# A helical minibinder against a Spirosoma DjlA-domain protein

A cysteine lies at the heart of this site, on a helix that also offers a leucine and a phenylalanine to the binder. The target is a co-chaperone DjlA N-terminal domain-containing protein from Spirosoma, and the binder is a 77-residue, three-helix miniprotein. All structures and shifts in binding here are computed, not measured.

Target sequence: MAVQDLYMGLGALAYAVAKADGQLHSAESRAIRELLEAEPFGDVARCAFTLKEFHNDSPEEAYQFALRYFEANKRFLDRQRKFHFLRIAHTIADSHNDISDCERALLDRLKADLETL

Starting design: SISFEEVKEKLNKAFDRLLDKIIEKSEEDGDEESSSEDDNEPFRKFFKSQLEEILEKYKKNGNPYALIQLIRELESA

In silico complex, binder last:
């Protein structure tokens, strides 16, 4: 397993947060891809996000996918990376004007799940 | 005319080029043990399986043109 696999998880997580309230518009997709591109393996994260979008996974399927990849590569997922990924998820949730109840619940889950890795 | 097989071939080529760029970038950035070509085979295989599921979905749709945007996204990387 490789560090790139963490960023595969990050891309899926970004999709789960963005899709949490049911709809993902093209302007949001573009903004999220730009956000992911700034990461060390941004091409991996962006590719994972785009493939999930075309595959049309549910938010829950994408979230579980992300957790699987984080767990499998937890030796590379230190506290600083966990915090950074959580910040990215919050940034995506905030870009929708108001954080929905679904997004808030998902962010709370993410914090708890990352703390148990 | 564009056939599904032609779209499938284009998607696979675009994806292979993207993965090769990702692998090359990893090797330049630190020469980490995880950067070798053999170490990237599992994630290449996974992305290929995702692509196959997308292709099957749009094949049942009968509309290969819907995948043009995905091709553009893969080629823009």
């Amino acid at each position: 397993m490789a560090v790139q696999d963490l960023y595969m998880g990050l891309g899926a997580l970004a999709y789960a947060v963005a899709k949490a309230d049911g709809q993902l518009h093209s302007a949001e997709s573009r903004a999220i891809r730009e956000l992911l591109e700034a990461e060390p393996f941004g091409d991996v994260a962006r590719c994972a996000f785009t493939l999930k979008e075309f595959h049309n996974d549910s938010p829950e399927e994408a979230y579980q996918f992300a957790l699987r990849y984080f767990e499998a590569n937890k030796r590379f997922l230190d506290r600083q990376r966990k915090f950074h990924f959580l910040r990215i998820a919050h940034t995506i949730a905030d870009s929708h004007n108001d954080i929905s109840d679904c997004e808030r619940a998902l962010l709370d889950r993410l914090k708890a799940d990352l703390e148990t890795l | 005319s564009i056939s599904f097989e032609e779209v499938k071939e284009k998607l696979n080529k675009a994806f292979d080029r993207l993965l090769d760029k990702i692998i090359e970038k990893s090797e330049e950035d630190g020469d980490e043990e995880s950067s070798s070509e053999d170490d990237n085979e599992p994630f290449r295989k996974f992305f290929k399986s995702q692509l196959e599921e997308i292709l099957e979905k749009y094949k049942k749709n009968g509309n290969p043109y819907a995948l043009i945007q995905l091709i553009r996204e893969l080629e823009s990387a």

Each round changes binder residues in the reference, meaning the best design so far.

## The hydrophobic patch around target C47 and L51

Round 1 is F15Y/S34I/Y58M. Binder F15 rests on target C47 and L51, loop residue S34 meets target A2, and Y58 grazes target F54. Consider these changes together: they tend to worsen predicted binding. No reliable pose emerges. An added hydroxyl may suit the nonpolar patch poorly, but no change is isolated.

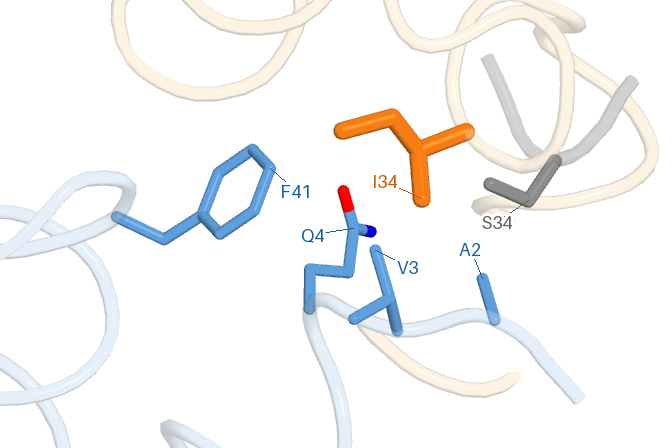
S34I near target A2, V3, Q4 and F41, with the old side chain gray, the new one orange and target residues blue. The close-ups each come from a single predicted structure, whose polar contacts are dashed; the description keeps to bonds found in a majority of the models.

Round 2, F15V/F47D/I54S, replaces binder F15 along with two helix 2 residues: F47, against target M8, C47, A48 and L51, and I54, against target L51, F54 and H55. According to the prediction, this variant binds worse than the reference. Its placement is uncertain. Smaller side chains and a carboxylate among nonpolar neighbors plausibly weaken the core.

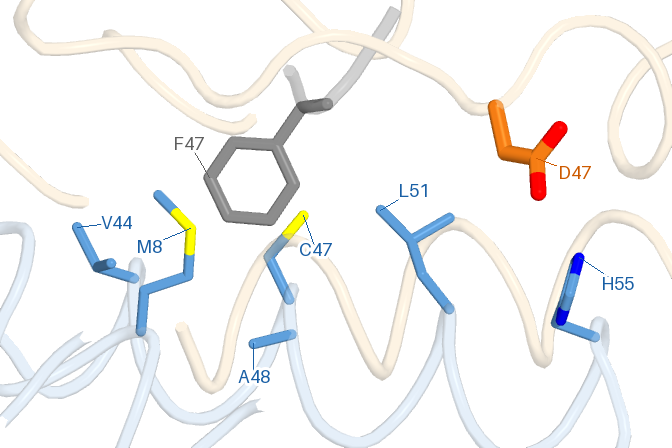
F47D laid onto the earlier pose, with target M8, C47, A48 and L51.

Round 3, F15W/S34L/N40L, revisits the contacts with target C47, L51 and A2, and replaces N40, which brushes target Q4. If tested, it is expected to come out behind the reference. The model finds no convincing arrangement. Tryptophan may be too bulky, though either leucine could contribute.

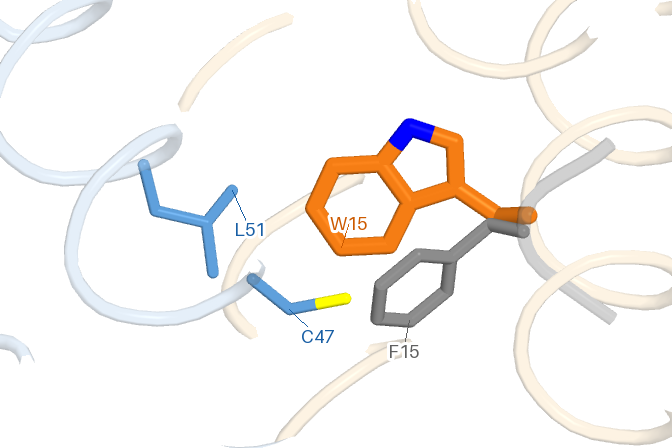
F15W beside target C47 and L51.

Round 4, F15L/F46A/I54V, trims binder F15 and I54, both on target L51, and F46, which lies against target M8 and F65. Due to these changes, the modelled interaction is undermined. Docking is unresolved, perhaps because too much nonpolar surface disappears at once.

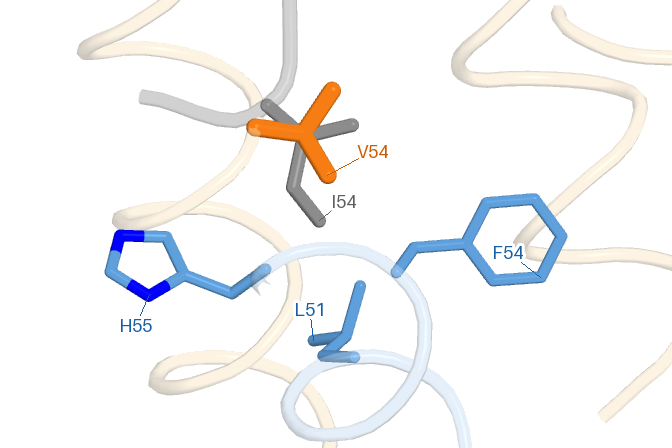
I54V laid onto the earlier pose, with target L51, F54 and H55.

Round 5 is F15R/E53A/E73L. Besides F15 on the central patch, it replaces binder E53, hydrogen-bonded to target H55, and E73, salt-bridged to target R33. This combination tends to worsen predicted binding, and no dependable pose results. Putting charge on the patch while removing polar links at its rim is a likely cause.

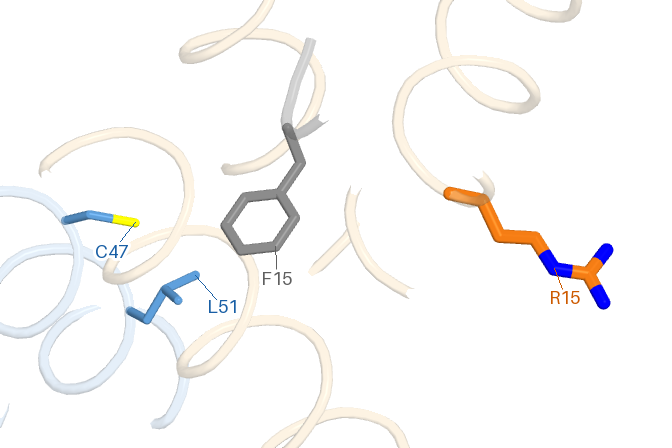
F15R laid onto the earlier pose, with target C47 and L51.

## The flanks at target M8, R33 and R46

Round 6 is D39E/F46A/Q69E. Binder D39 has no steady partner, F46 covers target M8 and F65, and Q69 in helix 3 leans on target F54. According to the prediction, the variant binds far better, and it becomes the reference.

A46 still touches target M8, E69 stays on target F54, and E39 skims target M1. Binder Q50 now meets target L51 and F65, and E33 reaches target F76, while E53 stops packing against target H55. Removing the ring may let helix 2 settle differently. However, F46A also appears in round 4, so it does not ensure a gain and cannot take sole credit.

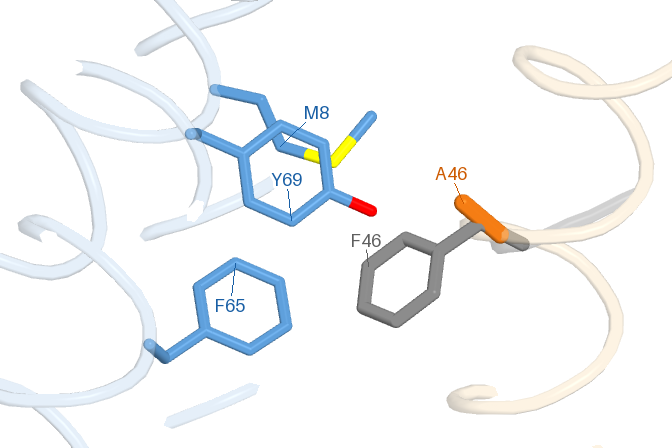
F46A with target M8, F65 and Y69.

Round 7, E73L/S76N, alters helix 3. Binder E73 pairs with target R33 and makes a backbone hydrogen bond with target R46, to which S76 also hydrogen-bonds. If tested, the variant is expected to fall far behind the reference. No trustworthy pose remains. As in round 5, leucine cannot balance the arginine's charge, which may explain part of the loss.

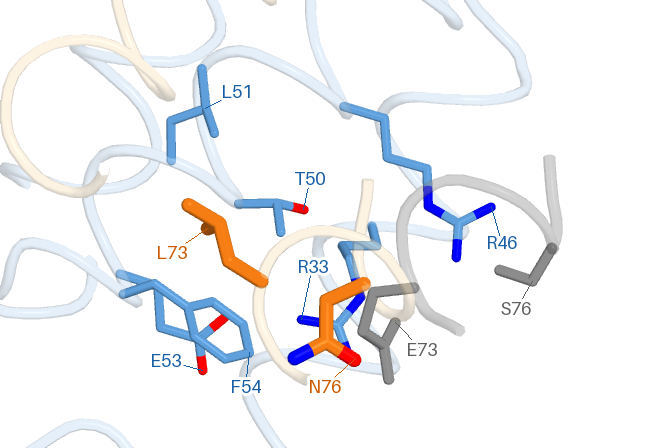
E73L/S76N laid onto the earlier pose, with target R33, R46 and T50.

Round 8 is K25R/A46P/F47L. Binder K25 brushes target D43, A46 touches target M8, and F47 nestles among target M8, V44, C47, A48 and L51. Due to these changes, the modelled interaction is severely undermined. The binder cannot be placed reliably. Proline probably distorts helix 2, and leucine may underfill the ring's space.

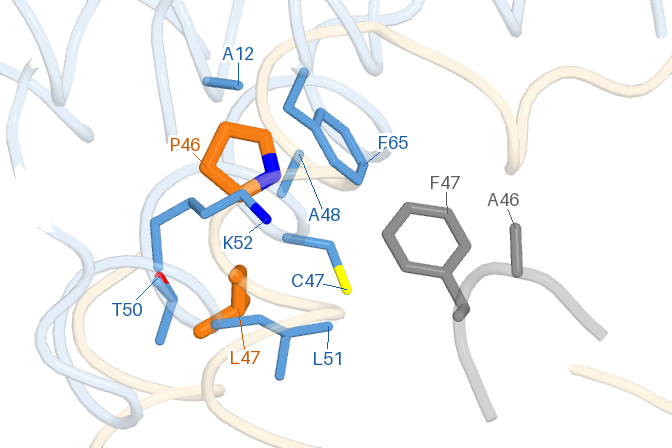
F47L/A46P laid onto the earlier pose, with target C47, A48, L51 and F65.

Round 9, E39Y/F47Y/L74N, changes that same central ring, plus E39 and L74, which graze target M1 and C47 respectively. Consider this trio, which tends to worsen predicted binding sharply. No clear pose appears. The position 47 hydroxyl may be buried without a partner, and N74 could loosen the binder's own core.

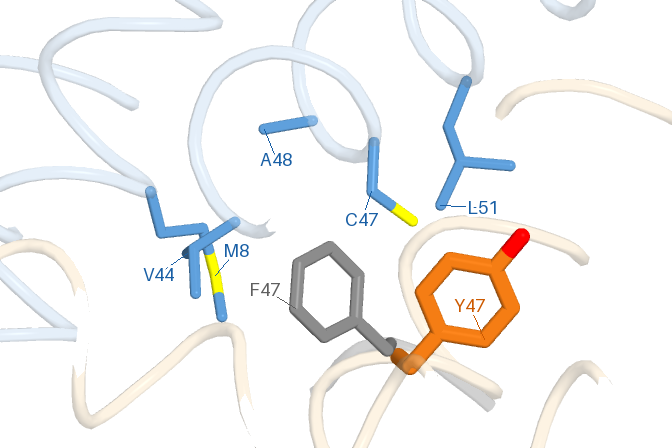
F47Y laid onto the earlier pose, with target M8, V44, C47, A48 and L51.

## The helix face from target R46 to H55

Round 10 is K57L/A66T/A77Q. Binder K57 hydrogen-bonds to the backbone of target F54, A66 barely reaches that residue, and terminal A77 rests on target R46. According to the prediction, the variant binds far worse than the reference. Its pose is uncertain. Leucine cannot donate lysine's side-chain hydrogen bond, and branched threonine may strain helix 3, but the cause is unresolved.

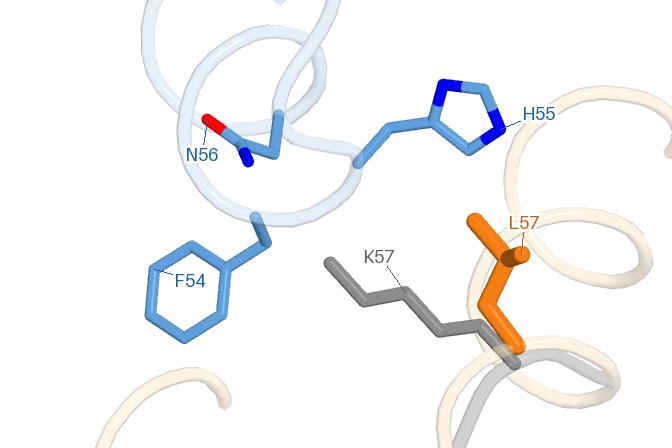
K57L laid onto the earlier pose, with target F54, H55 and N56.

Round 11, F15L/E53S, replaces the ring on target C47 and L51 and a glutamate that now only skims target H55. If tested, it is expected to trail the reference badly. No reliable complex forms in the model. Since binder E53 makes so little contact, the lost ring is the stronger suspect, consistent with every other replacement of F15.

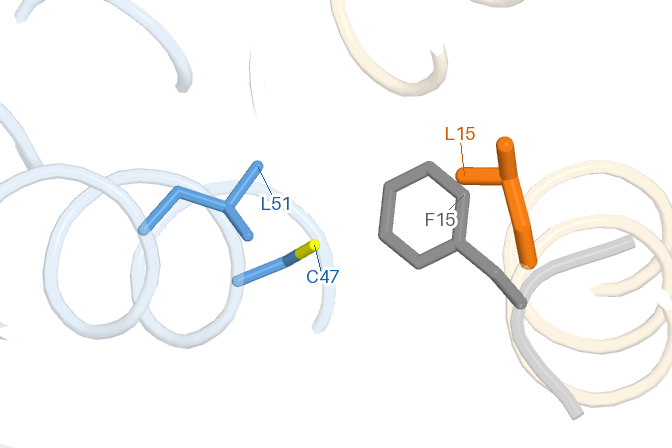
F15L laid onto the earlier pose, with target C47 and L51.

Round 12 is Q50E/E53Q/A77L. Binder Q50 lies against target L51 and F65, E53 grazes target H55, and A77 touches target R46. Due to these changes, the modelled interaction is undermined.

Several contacts nevertheless form: E50 salt-bridges to target K52, Q53 hydrogen-bonds to target H55, and L77 covers target R46 and C47. But E50 leaves target F65 and approaches the like-charged target D57, while binder F15 loses target C47 and E33 loses target F76. Repulsion and disturbed central packing may outweigh the additions.

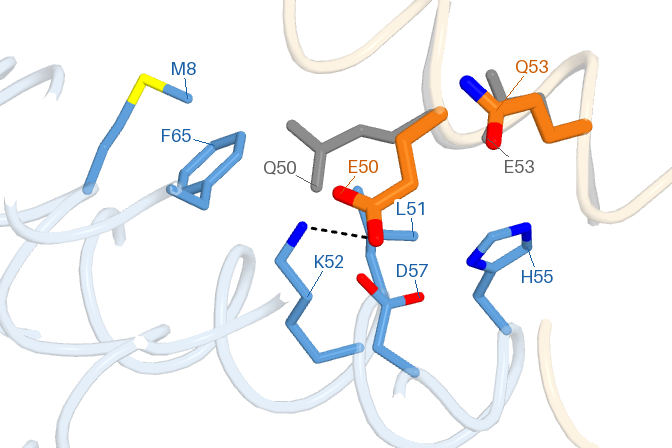
Q50E/E53Q with target L51, K52, H55, D57 and F65.

## The loop and the rim around target F76, F65 and F54

Round 13, E33H/S76A, replaces a binder loop glutamate lying on target F76 and the serine bonded to target R46. The pair tends to worsen predicted binding greatly, leaving no credible pose. Alanine cannot keep the serine's hydrogen bond, and histidine removes a negative charge near target R81. Either could matter.

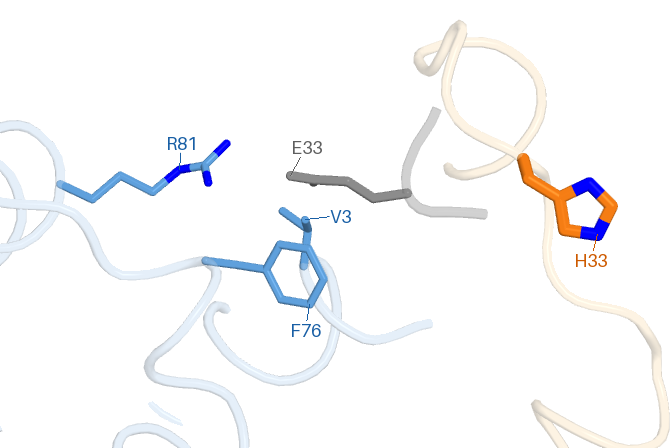
E33H laid onto the earlier pose, with target V3, F76 and R81.

Round 14 is Q50F/I54T. Both binder residues touch target L51, with Q50 also reaching target F65 and I54 reaching target F54 and H55. According to the prediction, the variant binds far worse than the reference. Docking is uncertain. The new ring may crowd the interface, while threonine, like serine and valine earlier, offers less nonpolar surface than isoleucine.

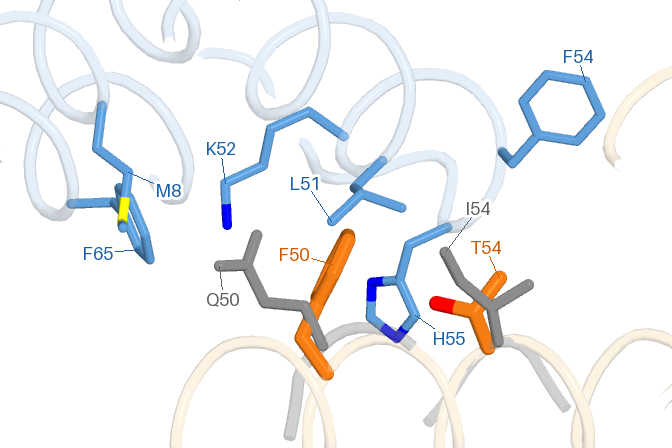
Q50F/I54T laid onto the earlier pose, with target L51, F54, H55 and F65.

Round 15, Q50R/E69N, again changes the contact with target L51 and F65, and shortens the glutamate on target F54. If tested, it is expected to finish far behind the reference. No dependable pose is found. Arginine may be too long, or repelled by target K52, and asparagine may not reach the target ring.

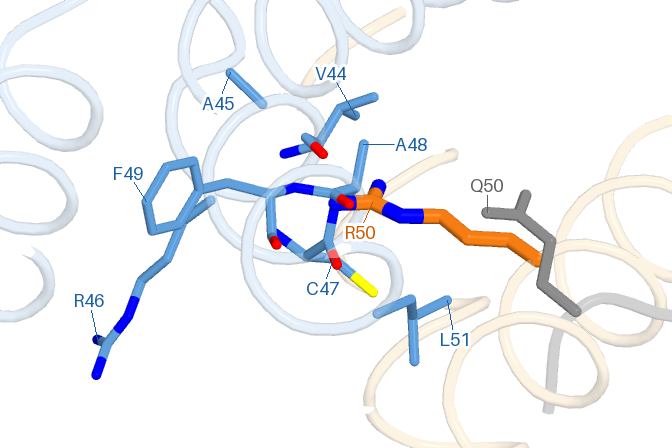
Q50R laid onto the earlier pose, with target C47, A48, F49 and L51.

Round 16 is A66K/A77Q. Binder A66 skims target F54, and A77 rests on target R46. Due to these changes, the modelled interaction is reinforced, and the variant becomes the reference.

K66 now lies against target F54, probably using its long aliphatic stem. Q77 keeps the contact with target R46, adds a backbone hydrogen bond with it, and hydrogen-bonds to target T50. Binder E73 gains packing on target R33, while the E33 contact with target F76 and the K57 bond to target F54 disappear. A77Q also appears in round 10, which suggests that K57L or A66T causes that loss.

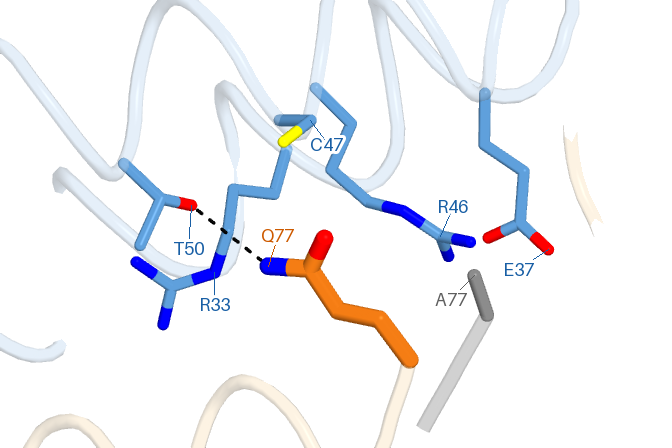
A77Q with target R33, R46, C47 and T50.

## The edge around target Q4 and F41

Round 17 is S26Q/F43M/L55I. Binder S26 hydrogen-bonds to target Q4, F43 covers target M8 and V44, and L55 has no steady target partner. Consider this set, which tends to improve predicted binding and becomes the reference.

Q26 moves onto target F41, and binder N40 takes over the bond to target Q4. M43 keeps both of the ring's partners, I55 stays out of contact, and binder L18 loses target C47. Flexible methionine may fit this edge more easily, though the changes' contributions cannot be separated.

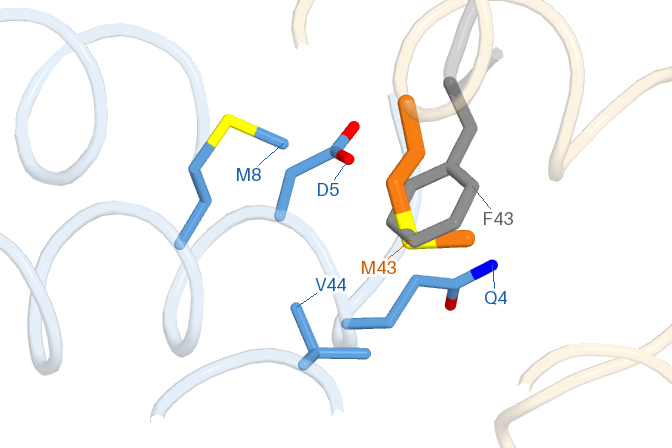
F43M with target Q4, D5, M8 and V44.

Round 18, E32P/S34A/S35A, changes binder loop residues that have no steady target contact. According to the prediction, the variant binds about as well as the reference, which is retained. Only A35 comes near the target, brushing its A2 and Q4, so these positions probably contribute little.

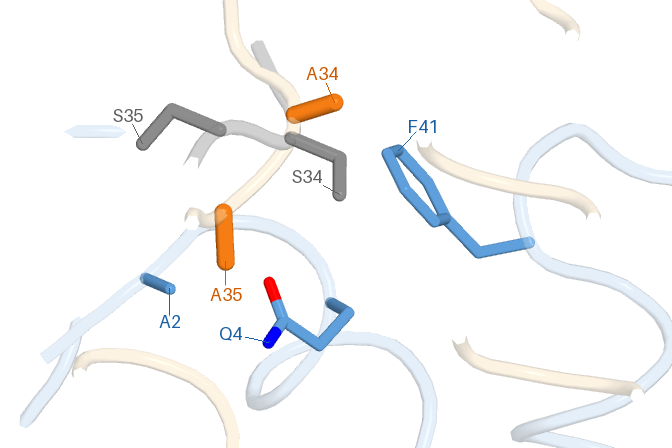
S34A/S35A with target A2, Q4 and F41.

## What the target wants

The best design is that of round 17, carrying S26Q/D39E/F43M/F46A/L55I/A66K/Q69E/A77Q. It is predicted to bind far better than the start, and its interface is modelled with confidence.

Final design: SISFEEVKEKLNKAFDRLLDKIIEKQEEDGDEESSSEDENEPMRKAFKSQLEEIIEKYKKNGNPYKLIELIRELESQ

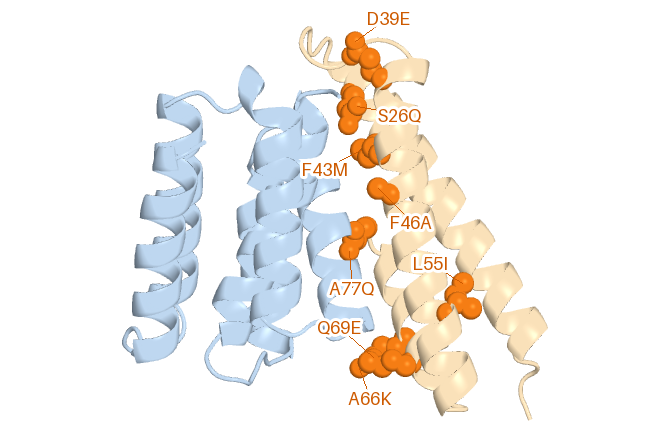
The final complex, with the target pale blue, the binder pale orange and side chains that differ from the start as orange spheres.

The predictions favor a nonpolar center, with phenylalanines at binder 15 and 47 over target C47 and L51, and isoleucine at 54 against target L51, F54 and H55. Beside it, they favor methionine at 43 and alanine at 46 on target M8, and neutral glutamine at 50 on target L51 and F65.

At the rim, long polar side chains do well. Binder K66 and E69 join L70 on target F54, and Q26 meets target F41. Binder E73 and E33 pair with target R33 and R81, Q77 bonds to target R46 and T50, and N40 bonds to target Q4.

The predictions disfavor resizing the central residues or making them polar, putting proline in helix 2, placing charge or bulk at 50, and removing the acid at 73. Because changes come in groups, these preferences are inferred from patterns, and none is established for a single residue.